# Substitutions in a minibinder against a Colletotrichum helix-turn-helix protein

The target is a helix-turn-helix-domain containing protein from Colletotrichum.

Target sequence: MVSLYNASIPMMLKYLGNLKVILTKAEQHCNAKGLNQEEMIKFRLIEDMRSLDYQVQSISNTSKFLATRVFHAKDTYFPDDETTFPQLQSRVDATVAILAALTPETSSSPNPNPSREEEEQEEDGDREILMETRSMGTFRFTAYSYVIQYACPNFHFHLGSAYCILRHLGVPLTAFDYLDTQRDLFIKAEEEKKPEETSAS

Starting binder sequence: GPLELPPDFRANMRADLEEVAAALRALGADLGEGDPAFVERSMAKIEAHPDLFMDLDNWDEPSFLRELLLGQVPDADALVRELDRR

Here is the predicted structure of the unmutated complex.
């Protein structure tokens, strides 16, 4: 059975890496065409959908709050004020660092020597996760629903939104820039497989 | 269809917006016709644009407040940054 950690954190790390490449291509496109970078970063597909910078910030926050709420990471504050491609890249790097500090061992329990009952409770997909909000109150999830039904889909919703903004603006992206920038996901079946590694990374 | 808001949403949001208005005035921001008008315009903006303001991932004040103040006050980014510093 795939743990909640293995179903989420390696995927987010991979796709944060893909996002860095996408942002690099966007910056290169601006430079090659003499386009204003701030206008691209502040661009909205429609007036009441937020701009590219917000999409990157939301990807980052979705990852960070998953780490904090489900995997017991210390909270990291982001002021959400990036206005340049280097600042967005630094935001993604900081987010990668948060997730990369998690391991299956450290993320399973806040107690370094948990009792058997504590270990069983931390692995329980039915354990309660609370999302506290300033204006909407507190939402209750199971660990399963938070990770699988909310955080992973929300991460991809914002990554897809960032992709669509950039494609609309003429950045030369394809589906492979989204899915497989490192050329390690789509492997021809007739080739020998690499030695088995831990979960998709 | 319109989002169904929690029963206490309007009261909680109005209280938050009154605190925001007071903090902005303490920083010297021009809210126009005063705090009650700012609060009512802000409530109307939130209710008219649920997709902008129902973002569950960005519950720290800076992102929500930047979007709210956009088009209402000049230099919204600077004001939000100053409020966050405090």
């Amino acid at each position: 059975m795939v743990s909640l950690y293995n179903a989420s954190i390696p995927m987010m790390l991979k796709y944060l890496g893909n996002l860095k490449v996408i942002l690099t291509k966007a910056e290169q496109h601006c430079n090659a065409k003499g386009l204003n970078q701030e206008e691209m970063i502040k661009f909205r597909l429609i007036e009441d959908m937020r701009s590219l910078d917000y999409q990157v910030q939301s990807i980052s926050n979705t990852s960070k709050f998953l780490a904090t709420r489900v995997f017991h990471a210390k909270d990291t504050y982001f002021p959400d004020d990036e206005t340049t491609f280097p600042q967005l890249q630094s935001r993604v790097d900081a987010t990668v660092a948060i997730l990369a500090a998690l391991t299956p061992e450290t993320s399973s329990s806040p107690n370094p020597n948990p009792s058997r009952e504590e270990e069983e409770q931390e692995e329980d997909g039915d354990r309660e996760i609370l999302m506290e909000t300033r204006s909407m109150g507190t939402f209750r999830f199971t660990a399963y629903s938070y990770v699988i039904q909310y955080a992973c889909p929300n991460f991809h919703f914002h990554l897809g939104s960032a992709y669509c903004i950039l494609r609309h603006l003429g950045v030369p992206l394809t589906a492979f820039d989204y899915l497989d920038t490192q050329r390690d996901l789509f492997i021809k079946a007739e080739e020998e497989k690499k030695p088995e590694e831990t979960s998709a990374s | 269809g319109p989002l169904e808001l929690p029963p206490d949403f309007r009261a909680n949001m109005r209280a938050d917006l009154e605190e925001v208005a007071a903090a902005l005035r303490a920083l010297g921001a021009d809210l126009g016709e005063g705090d009650p008008a700012f609060v009512e315009r802000s409530m109307a903006k939130i209710e008219a644009h649920p997709d902008l303001f129902m973002d569950l991932d960005n519950w720290d004040e800076p992102s929500f407040l930047r979007e709210l103040l956009l088009g209402q006050v000049p230099d919204a980014d600077a004001l939000v940054r100053e409020l966050d510093r405090r």

All structures here are predicted, and all effects on binding come from scoring their interfaces, not from experiments.

## P6I

What happens when P6I puts isoleucine in a loop near the binder's N-terminus? Predicted binding is essentially unchanged, so the starting design remains the baseline. The proline has no consistent partner, whereas isoleucine rests against the target's M136. Elsewhere, binder D57 trades a hydrogen bond to target N154 for contacts with F65 and R69, with no net benefit.

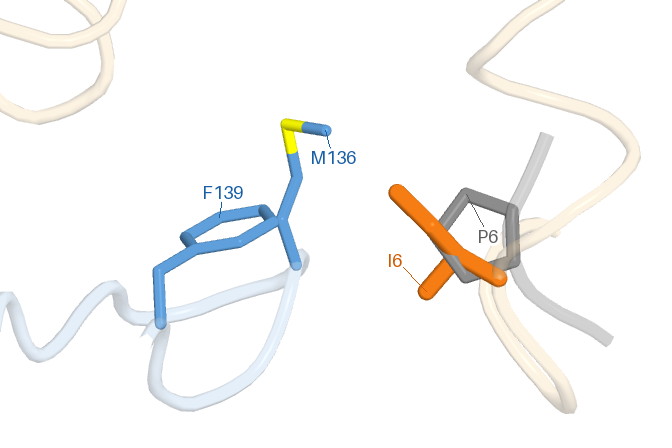
P6I beside target M136 and F139, with the old side chain gray, the new one orange and target residues blue. Here and below, any dashes link polar atoms that lie close in one sampled model; the text goes by what most predictions agree on, which may be fewer bonds.

## L56P

How does the binder respond to L56P, which puts proline in its central loop? Predicted binding is greatly improved, and this mutant becomes the baseline. Leucine lies against the target's M131 and F139, while proline touches M131 and Y150. Next door, binder D57 loses its hydrogen bond to target N154 but gains contact with F65 and a salt bridge to R69. That exchange also accompanies P6I, so proline's fit against Y150, or its stiffening of the loop, is the likelier explanation.

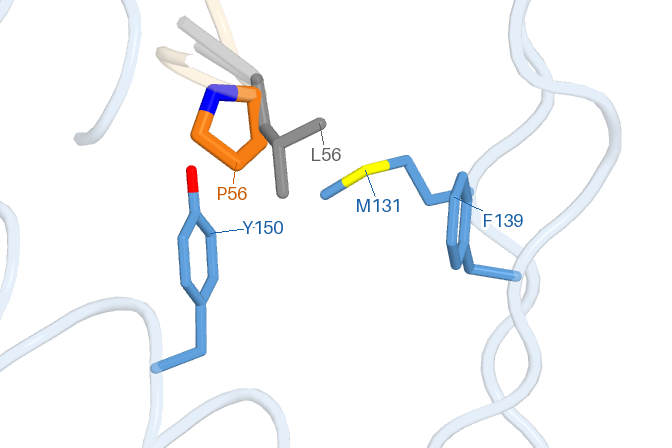
L56P with the target's M131, F139 and Y150.

## F9Q

What comes of F9Q, an aromatic-to-polar substitution in the binder's first helix? The mutant is superior by the score and takes over as the baseline. Both side chains lean on the target's M136, but glutamine also hydrogen-bonds to its backbone. That bond, which a phenyl ring cannot supply, probably outweighs the loss of a contact between binder P6 and the same methionine.

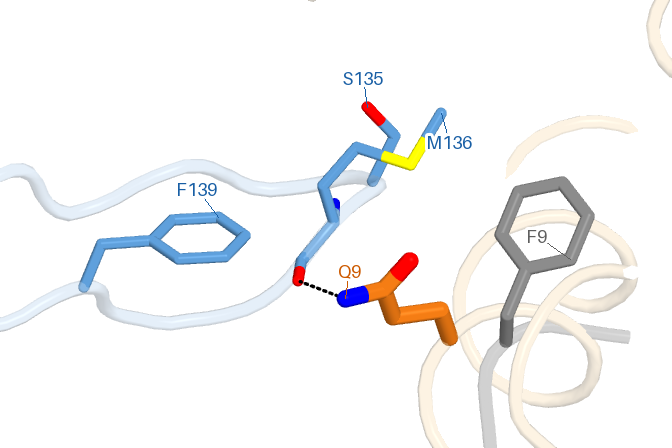
F9Q near target S135, M136 and F139.

## N58K/R66L

How does N58K/R66L fare, with lysine in the binder's central loop and leucine in its third helix? It is far inferior by the score and is set aside. In the baseline, binder N58 hydrogen-bonds to target Y54, S58 and N61, while binder R66 bonds to the backbone of target P79 and D80. The mutant cannot be placed reliably on the target. Disruption of these polar contacts is plausible, but neither substitution can be singled out.

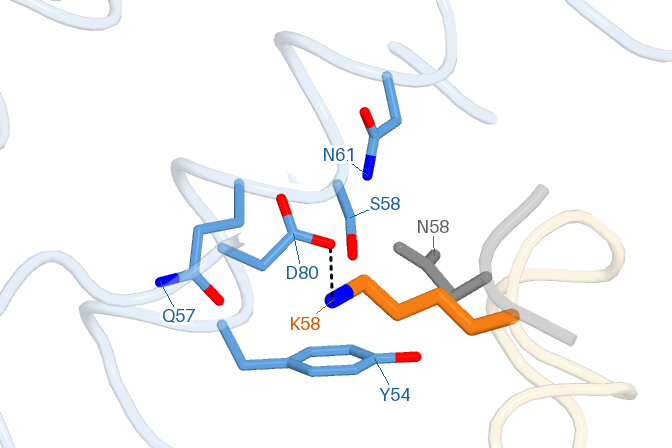
The site of N58K among target Y54, S58 and N61.

## W59H

What follows when W59H gives the central loop a smaller, more polar ring? Predicted binding is sharply reduced, and tryptophan stays. Its broad ring covers the target's T133, M136 and F139. Histidine keeps M136 and hydrogen-bonds to target S135, but gives up the others, and binder E61 loses its salt bridge to target K64. The new bond seems a poor exchange for nonpolar coverage.

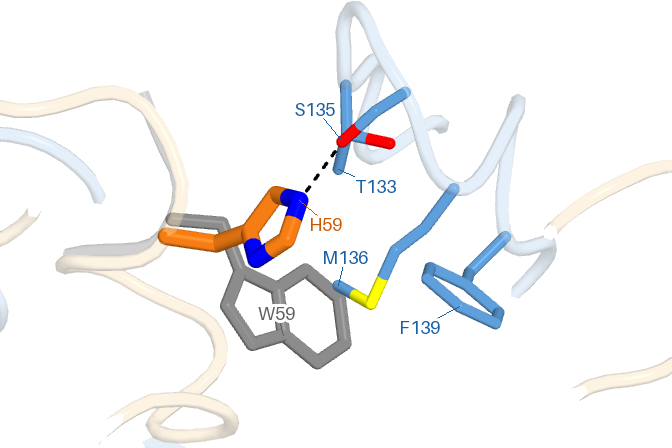
W59H alongside target T133, S135, M136 and F139.

## D55R

What does reversing a charge in this loop with D55R do? The mutant is far inferior by the score, leaving the baseline in place. Aspartate sits against the target's Y54 and hydrogen-bonds to Y54, S58 and H158. Arginine retains only the H158 bond, suggesting that a long cation cannot satisfy the groups gathered around a short carboxylate.

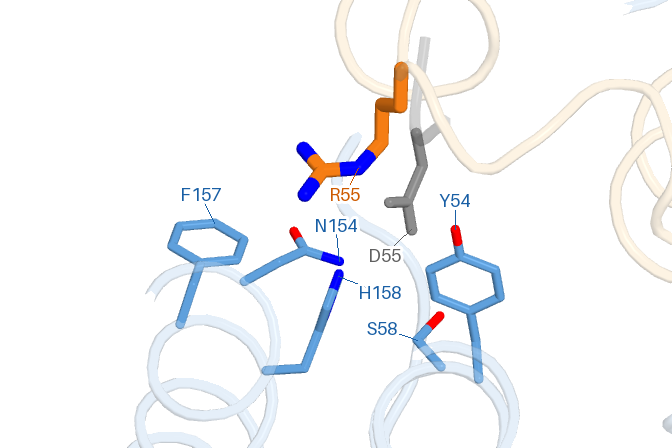
D55R with target Y54, S58 and H158.

## D55K

And how does lysine do at the same position, in D55K? Predicted binding is again greatly reduced, so aspartate is kept. Lysine finds no lasting partner, and neighboring binder P56 and D57 lose their packing against target Y150 and T62, respectively. Both cationic mutants point to the aspartate's hydrogen bonds as important, though they do not separate the effect of charge from that of length.

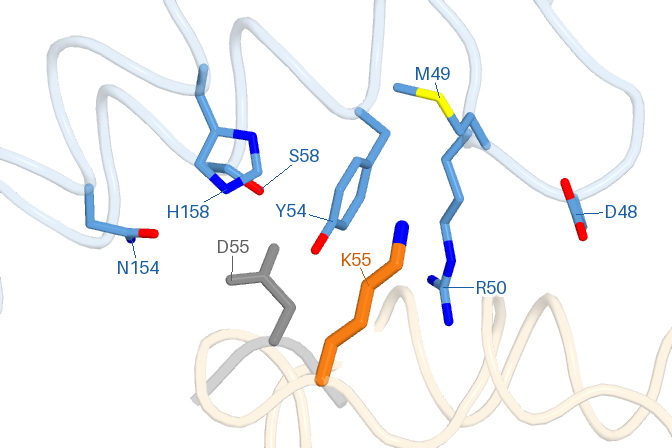
D55K near the target's Y54, S58, N154 and H158.

## D57G/P62V

Where does D57G/P62V stand, with glycine in the binder's loop and valine in its third helix? By the score it is far inferior, and neither substitution is retained. Binder D57 normally forms a salt bridge with target R69 and hydrogen-bonds to Y150, while binder P62 nestles against target Y77, P79 and D80. The prediction yields no trustworthy arrangement for the mutant complex. Glycine removes the carboxylate and may loosen the loop, but valine could also contribute.

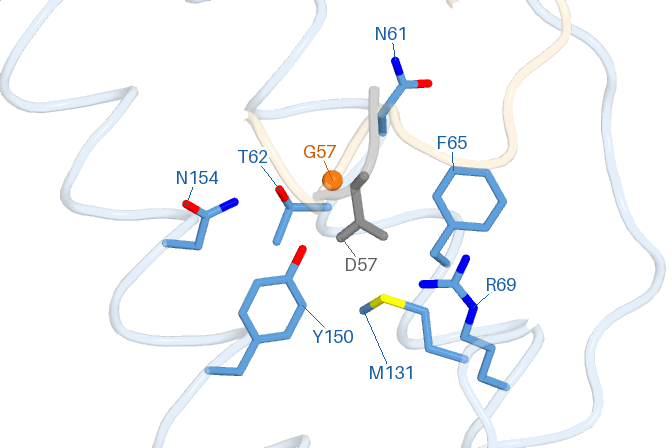
The site of D57G amid target N61, T62, F65, R69 and Y150.

## W59L/E61Q

What is the effect of W59L/E61Q, which takes an aromatic ring and a charge out of the central loop? Predicted binding is about unchanged, and the baseline holds. Leucine still touches the target's T133 and M136, though not F139. Compared with histidine, this suggests that a nonpolar side chain reaching T133 can suffice. Glutamine stays against target F65, losing the salt bridge to K64 but also removing a negative charge near D80. Gains and losses may cancel, within or between the substitutions.

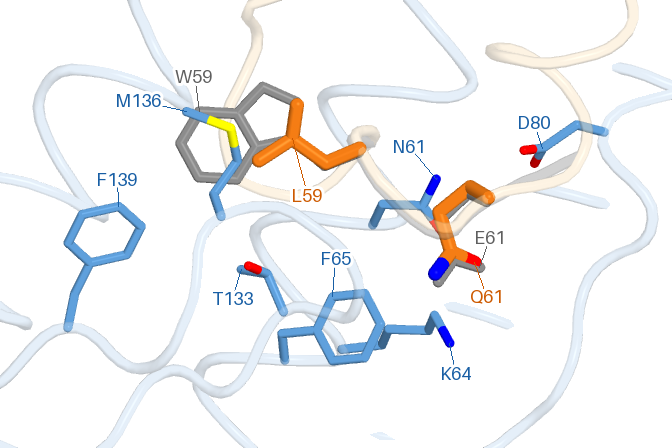
W59L/E61Q with target K64, F65, D80, T133, M136 and F139.

## D60E

How much difference does an extra methylene in the loop make in D60E? Predicted binding is strongly reduced, and the substitution is dropped. Like aspartate, glutamate touches the target's T133 and hydrogen-bonds to the R134 backbone. It no longer packs against R134, however, and binder D55 loses its packing with target Y54. Added length may strain the fit, though these modest shifts hardly explain so large an effect.

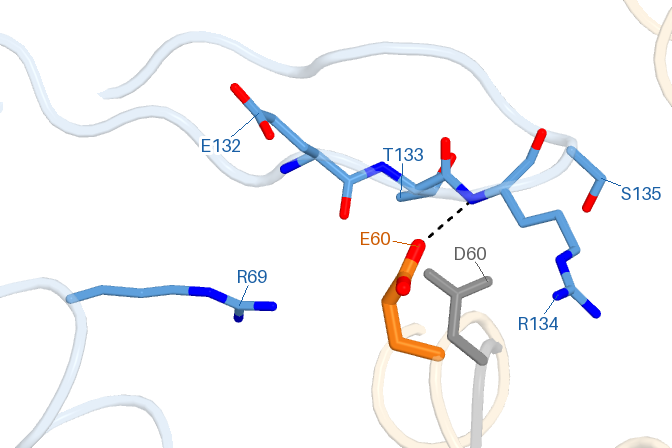
D60E beside target T133, R134 and S135.

## D60T

What about a neutral, branched residue there, as in D60T? This mutant too is far inferior by the score, so aspartate remains. Threonine preserves packing with the target's T133 and R134 but lacks the bond to the R134 backbone. Read alongside glutamate, it suggests that the position needs close packing and hydrogen bonding together.

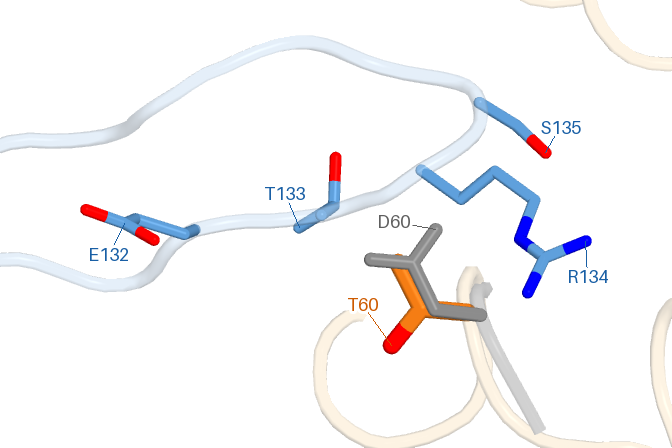
D60T with target E132, T133, R134 and S135.

## D16Y/L70F

What results when D16Y/L70F adds aromatic rings to the binder's first helix and a later loop? Predicted binding is improved, and both substitutions enter the baseline. Tyrosine keeps the aspartate's contact with target R134 and extends to S135. Along the same helix, binder M13 gains a backbone-to-backbone hydrogen bond with target S135, and binder Q9 reaches target F139, although some contacts elsewhere disappear. Binder L70 only grazes target R44, and phenylalanine has no regular partner. The contacts hint at a better seated first helix, but neither substitution is tested alone.

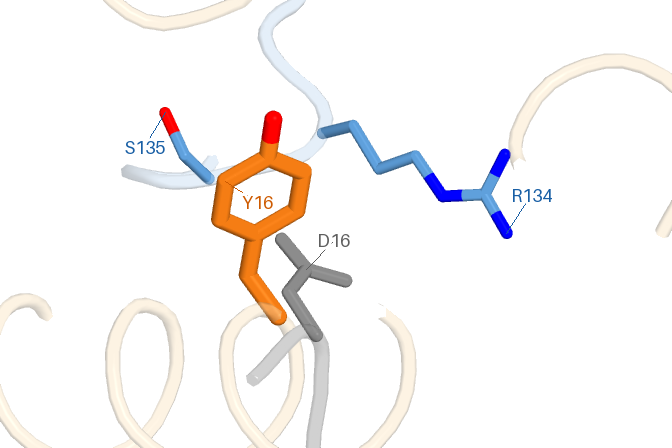
D16Y next to the target's R134 and S135.

## D57H/E67D

How does D57H/E67D compare, with histidine in the central loop and a shorter acid in the third helix? It is far inferior by the score and is not carried forward. Histidine hydrogen-bonds to the target's S58 and N154, but forfeits the R69 salt bridge and packing with T62, F65 and Y150. Binder D55 also loses its bonds to target S58 and H158, perhaps because histidine intrudes there. The shortened binder residue 67 still pairs with target R50 but no longer with R44, so either substitution could be costly.

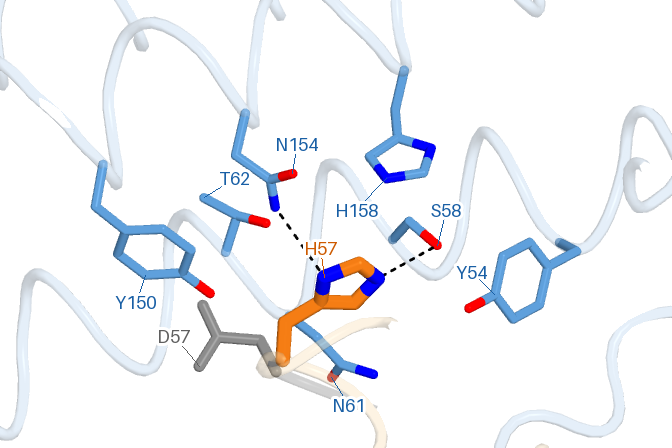
D57H among target S58, N61, Y150, N154 and H158.

## P62Y

What does P62Y bring to the binder's third helix? Predicted binding is greatly reduced, and proline is retained. Its compact ring meets the target's Y77, P79 and D80, whereas tyrosine meets only Y77. On either side, binder E61 loses its salt bridge to target K64, and binder S63 its backbone bond to target D80. The larger ring may hold this stretch away from the surface.

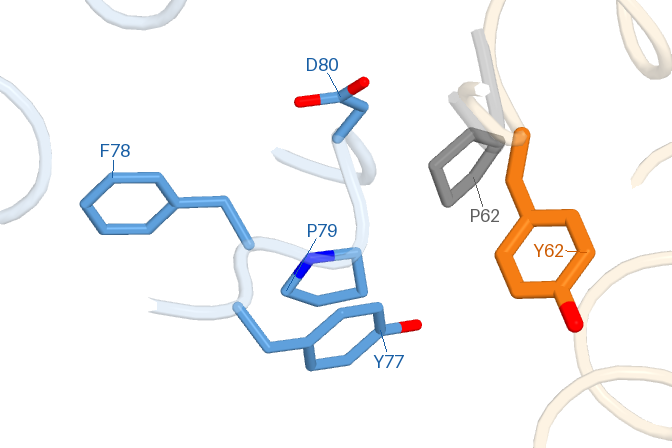
P62Y with target Y77, F78, P79 and D80.

## P56W

How does the central loop take to tryptophan in P56W? The mutant is far inferior by the score, so the baseline stands. Tryptophan touches the target's F139 in place of M131 and Y150, and binder D55 loses its bond to target H158. Both leucine and tryptophan reach F139 and miss Y150, which supports the idea that compact, rigid proline positions this loop better.

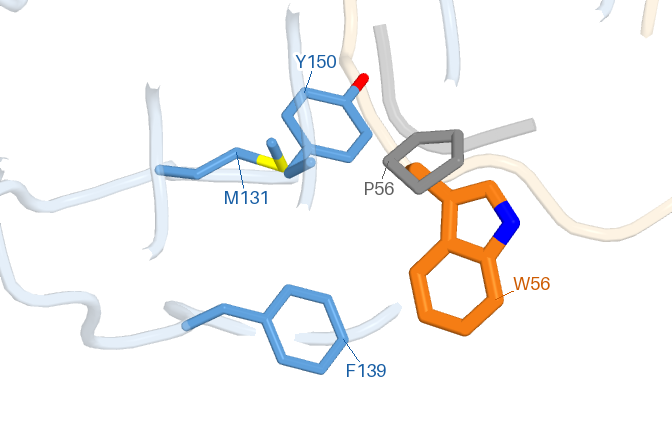
P56W near target M131, F139 and Y150.

## N12D

What happens when N12D turns an amide in the first helix into an acid? Predicted binding is reduced, and asparagine stays. Both residues touch the target's M136, but only asparagine hydrogen-bonds to its backbone, probably because the amide can donate a hydrogen and the carboxylate cannot. Binder D77 also loses its contacts with target Y77 and P79.

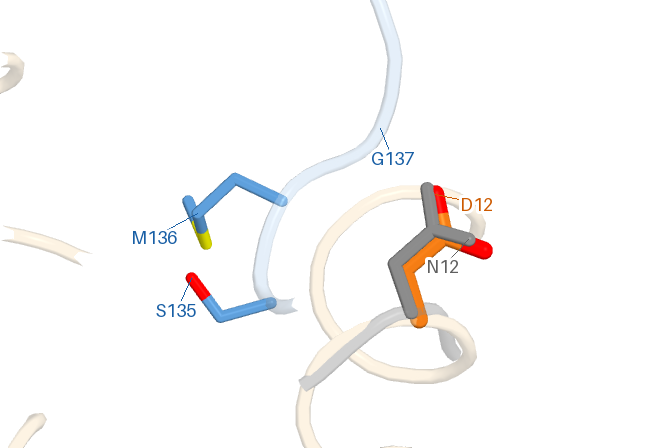
N12D beside target S135, M136 and G137.

## The design with F9Q/D16Y/L56P/L70F

The best design overall carries F9Q/D16Y/L56P/L70F. It is far superior to the start by the score, and its interface is predicted with confidence.

Final binder sequence: GPLELPPDQRANMRAYLEEVAAALRALGADLGEGDPAFVERSMAKIEAHPDLFMDPDNWDEPSFLRELLFGQVPDADALVRELDRR

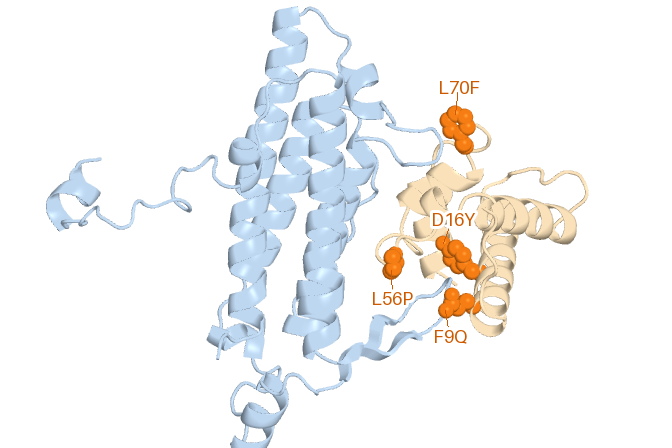
The whole final complex, with the target pale blue, the binder pale orange and the side chains that differ from the start as orange spheres.

What, then, does this target want? The predictions favor a closely fitted binder loop from position 55 to 60, rich in short polar side chains. Binder D55 and N58 bond around target Y54 and S58, binder D57 pairs with target R69, and binder D60 holds the backbone of target R134. Between them, the models prefer proline at 56, against target M131 and Y150, and a nonpolar residue at 59, against target T133 and M136.

On the binder's first helix, they favor amides at 9 and 12 for the backbone of target M136, and tyrosine at 16, assessed only together with F70. On the third helix, compact P62 suits target Y77 and P79, while binder R66 and E67 make polar contacts whose separate value is untested. The predictions argue against long cations at binder position 55, bulky aromatics at 56 or 62, histidine at 59, and even such conservative substitutions as D60E and N12D.